Nanobody substitutions against a Deinococcus GAD-like domain-containing protein

A leucine in a loop rich in proline and glycine marked the site on the target, a GAD-like domain-containing protein from Deinococcus. Every structure and binding outcome below was computed, and none was measured.

Target sequence: MSRLDEAIEMFREDFKPAKPFKSISEQGLNCLPEEWQAFFREVGIASRKDGFIWTVDPSDYTWLLELFDLDMTPVARNSFADFYMIDKTGTLYSFLPQYRQMDRASSNAILSIAALGTKSTTDDPETLKRHKIEMKAGHRTAYDTCYCLRPIIPLGGSEEESELYVGDVKAYLELIAQATS

Starting nanobody: QVQLVESGGGVVQPGRSLRLSCAASGSTSSIRVMGWYRQAPGKQRELVASIIVGSGITNYADSVKGRFTISRDNSKNTMYLQMNSLKPEDTAVYYCYAFVAGPVKPGVPSGEYYWGQGTQVTVSS

Computed backbone of the complex, before any changes:
Amino acid sequence: MSRLDEAIEMFREDFKPAKPFKSISEQGLNCLPEEWQAFFREVGIASRKDGFIWTVDPSDYTWLLELFDLDMTPVARNSFADFYMIDKTGTLYSFLPQYRQMDRASSNAILSIAALGTKSTTDDPETLKRHKIEMKAGHRTAYDTCYCLRPIIPLGGSEEESELYVGDVKAYLELIAQATS
Amino acid sequence: QVQLVESGGGVVQPGRSLRLSCAASGSTSSIRVMGWYRQAPGKQRELVASIIVGSGITNYADSVKGRFTISRDNSKNTMYLQMNSLKPEDTAVYYCYAFVAGPVKPGVPSGEYYWGQGTQVTVSS
Repeated sequence: MSRLDEAIEMFREDFKPAKPFKSISEQGLNCLPEEWQAFFREVGIASRKDGFIWTVDPSDYTWLLELFDLDMTPVARNSFADFYMIDKTGTLYSFLPQYRQMDRASSNAILSIAALGTKSTTDDPETLKRHKIEMKAGHRTAYDTCYCLRPIIPLGGSEEESELYVGDVKAYLELIAQATS
Repeated sequence: QVQLVESGGGVVQPGRSLRLSCAASGSTSSIRVMGWYRQAPGKQRELVASIIVGSGITNYADSVKGRFTISRDNSKNTMYLQMNSLKPEDTAVYYCYAFVAGPVKPGVPSGEYYWGQGTQVTVSS
């Protein structure tokens, strides 16, 4: 089993994948280095933990790159519209639009694929707790929706005090970008 | 880099109005959000209102909705807070703020907040 196959298997073992929502598009594959292409061919576009984490087709998110002037490729997001991005080498970064914060999460493509499958990379305890509260209240999100803060943090909101609602992820980040770009 | 100066505070009776102004100077073209916080004695600072400079989209605290209106005159780099139907609970020092966005890159500061020195509003009979 190759080192890449091992990393993909770690992703699958650490998440109990639901049936894939869809296959990645050819346009999305063309955005990715070879290791990440292999990952998406095996995993597809899918969610974990009732929509807490989604793998995303990069071709569905070209608008994100324009909104924030990014030169990275989105590969996943959480239900609060925080993103996992990769650079040209396939190295994983986290991007938090509400805070305009970008941080490196791993060191190369293979390690980044394995890291995306680990709780320490994806499961911030407070964020997962908020997700579970919304799920218990019957508020569900899908591939193109997220839990939105009202007011957004740039307008004086906070994760503790802002109201949450289910909204379109593109519209939500367009609002955030207007306040931060 | 950005300096903010509030004015328009004072002492008024309940039910009356005041209009606060916040004049911005310096590198004002890079301001993305402006707004108002207030702080009463012994209490934490709280958001009152905010506005996105480019779009004019606003946000208000529930305690002031329908009574206060935030606006901005882009030609004068001045933000206003029209405070109608004032209540004793509105008594506080009012601070304007501005947010200036930075680039989104690893290891680069994301942006910066600037604050005024505050103006006192007192609502009492």

Numbering ran sequentially along each chain, without an antibody scheme. At the start, that leucine, target Leu155, lay against Ser50, Ile52 and Asn59 of the binder's CDR2. CDR1 met the target's C-terminal end, while CDR3 reached target Arg100 and a neighbouring hydrophobic patch.

Design 1. V33A left the nanobody a weaker predicted binder. Val33 in CDR1 had rested against target Ala179, and with alanine the complex could not be placed reliably. The loss of a small hydrophobic contact was a possible cause, and the starting sequence remained the current lead.

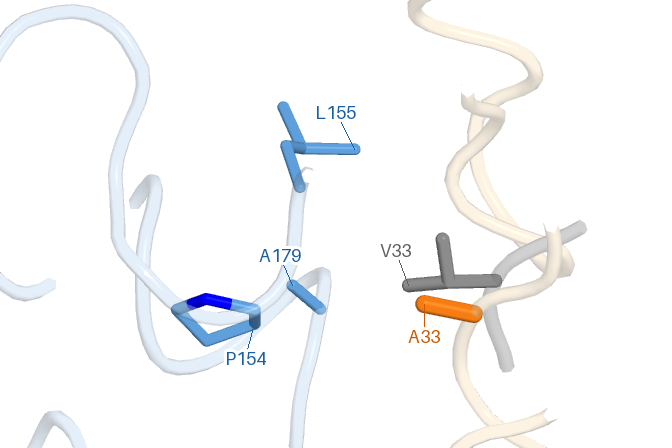
V33A is shown near target Pro154, Leu155 and Ala179, with the old side chain gray, the new one orange and target residues blue. Dashes in these pictures mark polar contacts in a single prediction; the discussion ignores those that don't recur across predictions.

Design 2. The V104I variant was expected to bind more tightly than the current lead, and replaced it. Val104 in CDR3 had nestled among target Leu70, Phe95, Arg100 and Met102. Isoleucine kept these neighbours and also reached Phe68, suggesting that its extra carbon filled the largely hydrophobic pocket more completely.

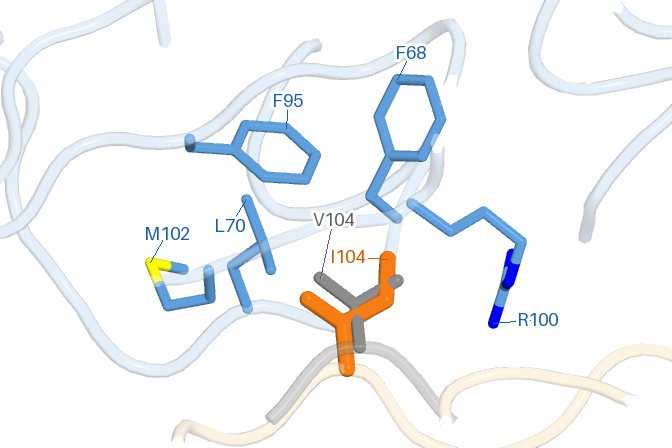
V104I is shown among target Phe68, Leu70, Phe95, Arg100 and Met102.

Design 3. The F99L/I104Q change hurt predicted binding severely and was dropped. In CDR3, Phe99 had leaned on target Arg100 and Ile104 had filled the pocket, but the variant gave no trustworthy arrangement. Burying a polar amide there could have been costly, although this design did not separate the two substitutions.

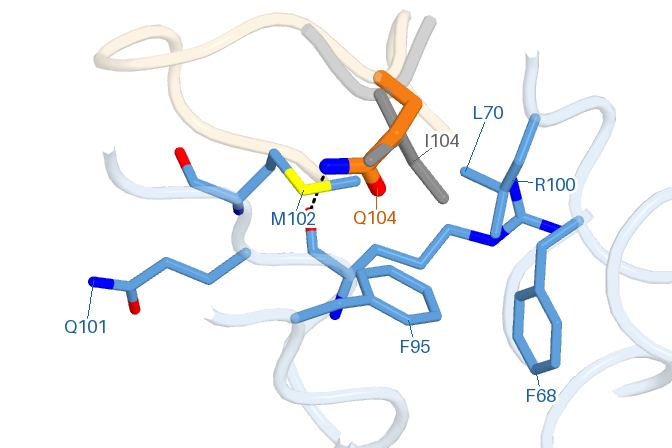
I104Q is shown with target Phe68, Leu70, Phe95, Arg100, Gln101 and Met102.

Design 4. R32K was assessed, and the modelled binder performed like the current lead. In CDR1, lysine reproduced arginine's contact with target Ser181, including the hydrogen bond to its backbone. Either long, positive side chain apparently served, and Arg32 stayed.

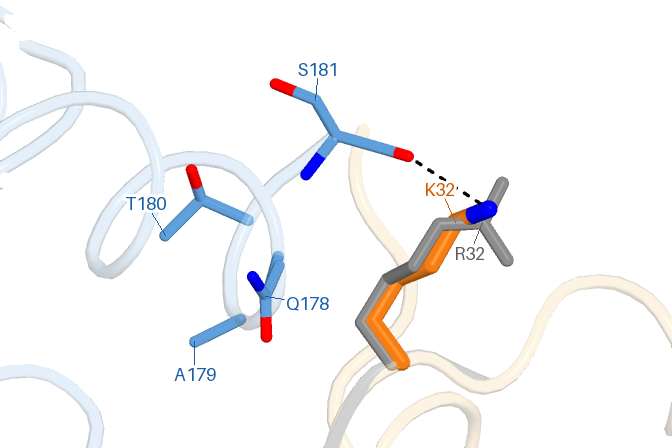
R32K is shown beside target Gln178, Ala179, Thr180 and Ser181.

Design 5. Y113K made the nanobody a far stronger predicted binder and was carried forward. Tyr113 in CDR3 had lacked a lasting partner, whereas lysine lay along target Ile153 and Gly156 and hydrogen-bonded to the Gly157 backbone. Its flexible chain and terminal amine probably suited the accessible carbonyls of this loop. The binder also shifted: framework Tyr37 gained a hydrogen bond to the target Leu155 backbone, Val33 left target Ala179, and Arg32 moved from target Ser181 to Arg100, despite their like charges.

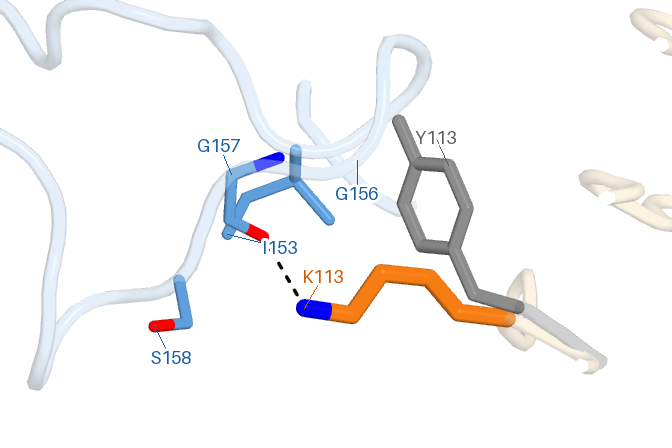
Y113K is shown with target Ile153, Gly156, Gly157 and Ser158, the old binder superimposed on the new pose.

Design 6. The G54S/S110A variant was expected to bind more tightly and became the current lead. Gly54 in CDR2 had only grazed target Ser181, while serine hydrogen-bonded to its backbone. In CDR3, Ala110 touched target Gln101 as serine had. The new bond offered a plausible explanation, but neither substitution could be credited alone.

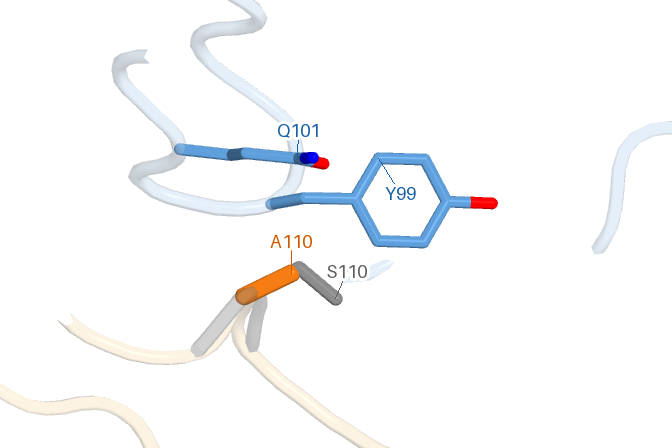
S110A is shown beside target Tyr99 and Gln101.

Design 7. The K113I change hurt computed binding, so lysine stayed. Isoleucine still touched target Ile153 but lost Gly156 and the hydrogen bond to Gly157, while binder Tyr37 and Tyr97 rearranged their contacts with the loop. Hydrophobic bulk seemed a poor replacement for lysine's reach and amine.

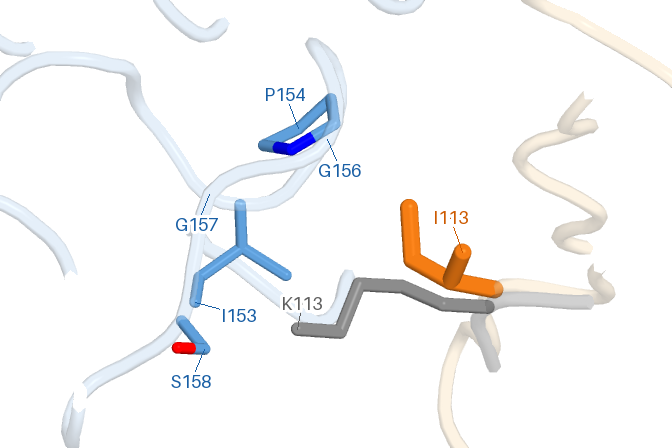
K113I is shown with target Ile153, Pro154, Gly156, Gly157 and Ser158.

Design 8. A110G was assessed, and the binder matched the current lead in prediction. Without the methyl group that had rested on target Gln101, this CDR3 residue merely brushed Tyr99, Arg100 and Gln101. Binder Tyr37 gained a hydrogen bond to the target Gly156 backbone. The methyl appeared to matter little, though Ala110 was retained.

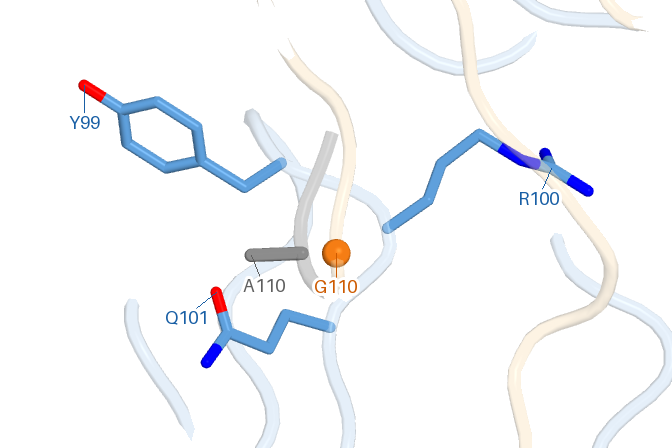
A110G is shown near target Tyr99, Arg100 and Gln101.

Design 9. G111P left a much weaker predicted binder and was discarded. Gly111 in CDR3 had shared a main-chain hydrogen bond with target Tyr99. Proline only pressed against that residue, and binder Ala110 lost touch with target Gln101. Proline lacks an amide hydrogen and restricts the backbone, and either property could have broken the pairing.

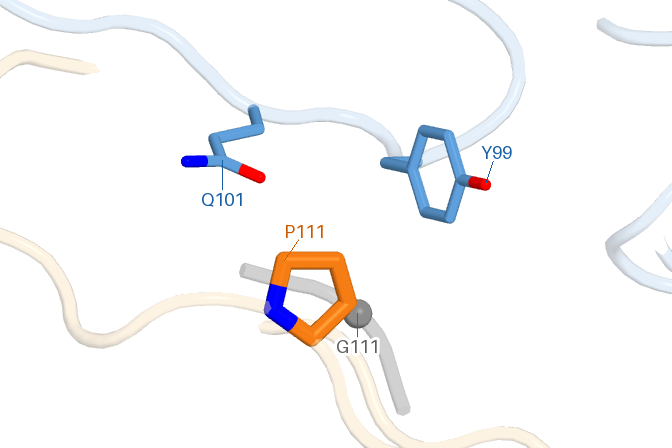
G111P is shown beside target Tyr99 and Gln101.

Design 10. The Y97R variant was expected to bind far more weakly than the current lead and was set aside. Tyr97, at the base of CDR3, had covered target Pro154, Leu155 and Gly156 and hydrogen-bonded to the backbones of Ile153, Pro154 and Gly156. Arginine made no persistent contact. The binder moved, with Arg32 returning to target Ser181 and Tyr37 losing its bond to target Leu155, which suggested that the aromatic residue had helped seat the loop.

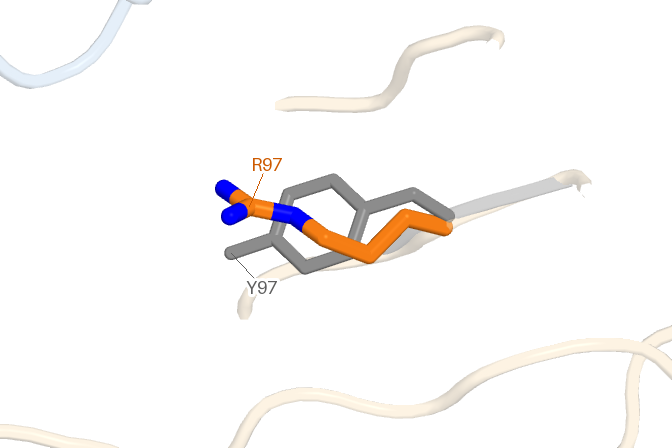
Y97R is shown with the old binder superimposed on the new pose and no target residue near enough to draw.

Design 11. The S50D/P106R change hurt predicted binding greatly and was not kept. Ser50 in CDR2 had skimmed target Leu155, and Pro106 in CDR3 had sat against target Tyr93 and Met102. No reliable complex emerged. Both substitutions put charge beside hydrophobic surface, so either might have been responsible.

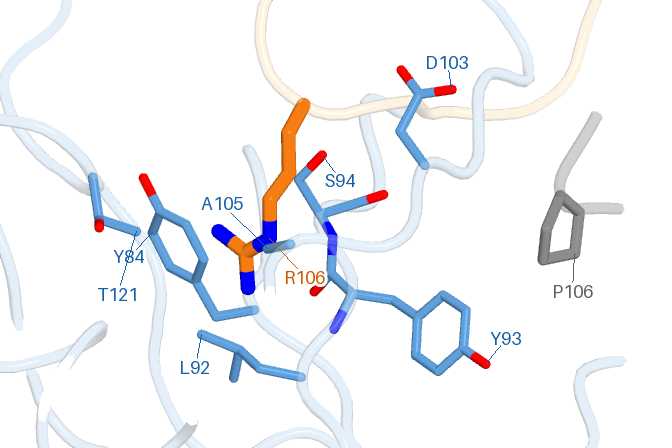
P106R is shown on the earlier design's pose with target Tyr84, Leu92, Tyr93, Ser94, Asp103, Ala105 and Thr121.

Design 12. F99L was assessed alone, and the modelled binder performed about as well as the current lead, which stayed. In CDR3, leucine kept phenylalanine's contact with target Pro154 but lost Thr180, and the binder shifted, bringing its Arg32 to target Ala179 and Ser181. This tolerance pointed toward I104Q as the trouble in design 3, although the background had since changed.

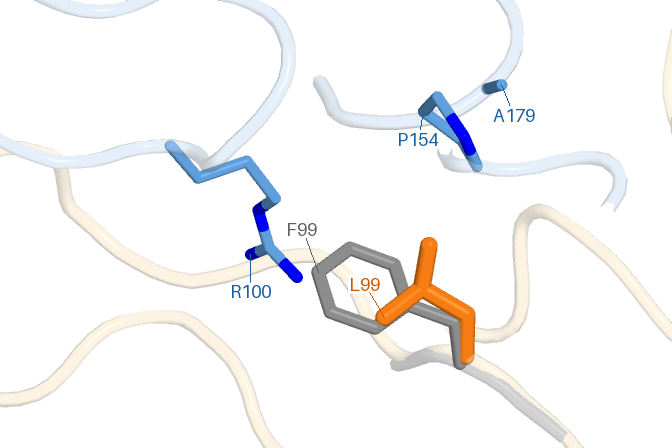
F99L is shown with target Arg100, Pro154 and Ala179, the old binder superimposed on the new pose.

Design 13. I104F made the nanobody a far weaker predicted binder and was rejected. The ring kept most of the pocket contacts but exchanged target Phe68 for Gln101. Farther away, binder Arg32 and Tyr97 lost hydrogen bonds to target Thr180 and Ile153, respectively, and binder Tyr37 no longer packed against target Leu155. The side chain was probably too bulky to settle without disturbing the wider interface.

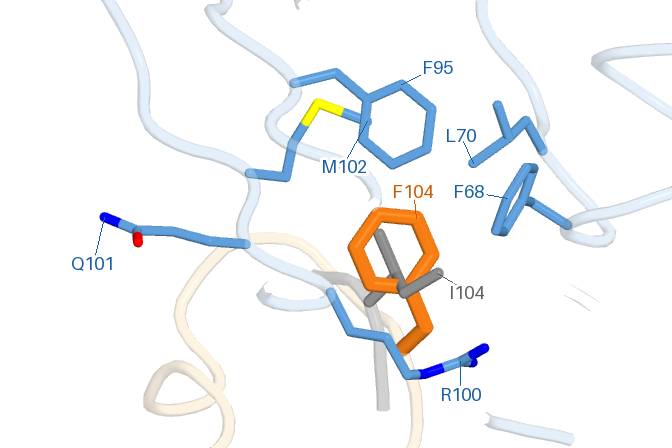
I104F is shown among target Phe68, Leu70, Phe95, Arg100, Gln101 and Met102.

Design 14. The I104V variant was expected to bind about as tightly as the current lead, and Ile104 remained. Valine gave up target Phe68, while binder Pro106 picked up target Met72. The advantage of isoleucine in design 2 thus seemed to depend on the surrounding sequence or pose.

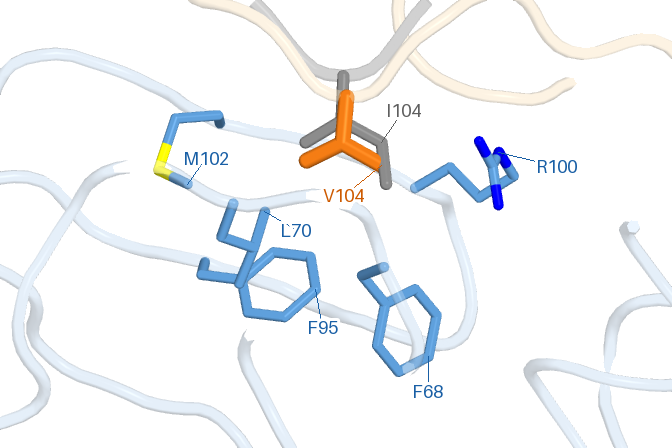
I104V is shown among target Phe68, Leu70, Phe95, Arg100 and Met102.

Design 15. The Y97F change helped predicted binding and entered the current lead. Phenylalanine stayed on target Leu155 and Gly156 but lost Pro154 and all of tyrosine's hydrogen bonds, while binder Tyr37 gained one to the Gly156 backbone. Removing the hydroxyl may have let the loop settle against Tyr37, but the contacts did not fully explain the gain.

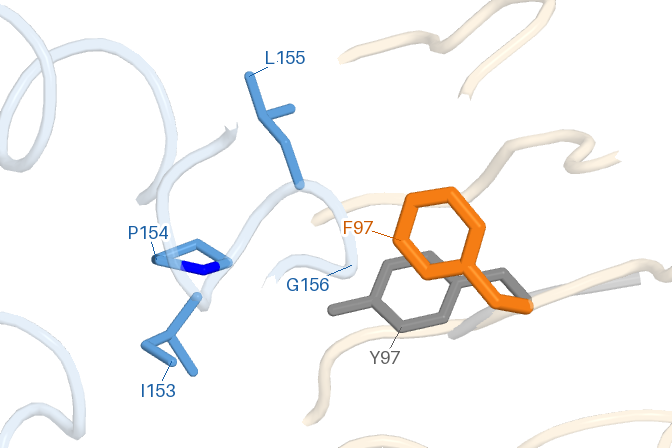
Y97F is shown beside target Ile153, Pro154, Leu155 and Gly156.

Design 16. I52M was assessed, and its computed binding was level with the current lead. In CDR2, methionine kept the contact with target Ala179 and extended to Gln178, but binder Ser54 lost its hydrogen bonds to target Ser181. The two effects may have cancelled, and Ile52 stayed.

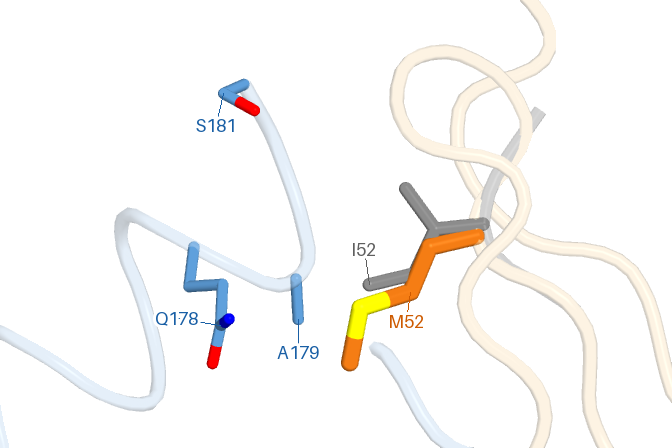
I52M is shown near target Gln178, Ala179 and Ser181.

Design 17. F97T left a much weaker predicted binder and was not adopted. Threonine held no stable contact where the ring had met target Leu155 and Gly156. The binder shifted, and its Arg32 left target Arg100 and Thr180 for Ser181. As with Y97R, losing the ring appeared to unseat the loop.

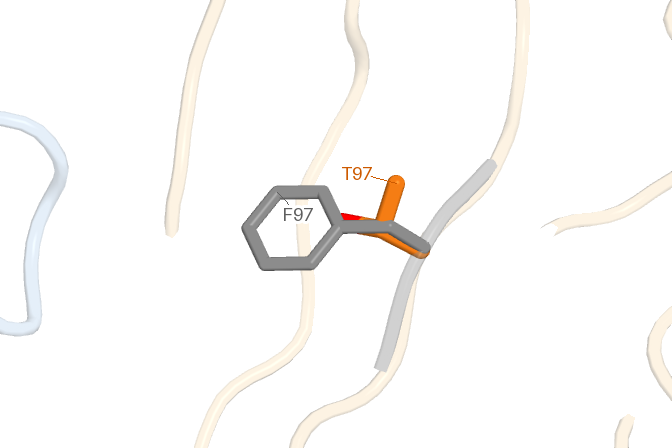
F97T is shown with the old binder superimposed on the new pose and no target residue within drawing range.

The best overall was design 15, which carried G54S/Y97F/V104I/S110A/Y113K. It was predicted to bind far better than the starting nanobody, with a confidently modelled interface.

Final nanobody: QVQLVESGGGVVQPGRSLRLSCAASGSTSSIRVMGWYRQAPGKQRELVASIIVSSGITNYADSVKGRFTISRDNSKNTMYLQMNSLKPEDTAVYYCFAFVAGPIKPGVPAGEKYWGQGTQVTVSS

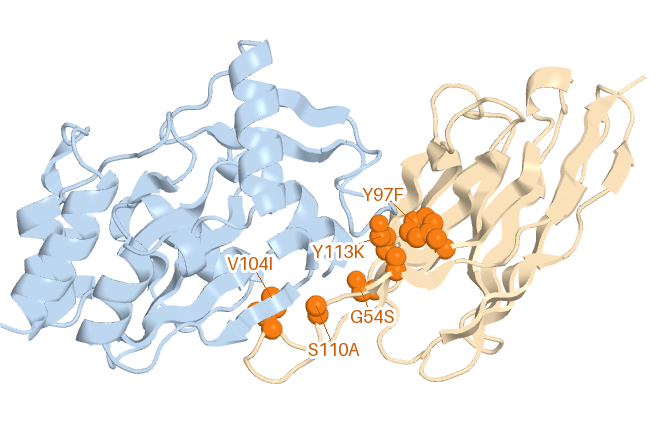
The whole final complex is shown with the target pale blue, the binder pale orange and side chains that differ from the start as orange spheres.

The predictions favored a binder that held both the target's Ile153 to Gly157 loop and its hydrophobic pocket. At the loop, they preferred an aromatic ring at binder position 97, phenylalanine over tyrosine, and lysine at 113 to reach the backbone. Framework Tyr37 and Trp115 also met this loop, and framework Arg45 formed a salt bridge with target Glu161, though none of these was varied. The pocket suited a medium-sized, branched aliphatic residue at binder position 104, with isoleucine at least as good as valine. Glycine at binder position 111 preserved the backbone pairing with target Tyr99.

Binder Ser54 and Ala110 were favored as a pair, and positions 32, 52, 99 and 110 each tolerated a conservative substitution. The predictions argued against arginine or threonine at 97, phenylalanine at 104, proline at 111, tyrosine or isoleucine at 113 and, in the starting design, alanine at 33. Glutamine at 104 and charges at 50 and 106 were also suspect, but were seen only in paired substitutions.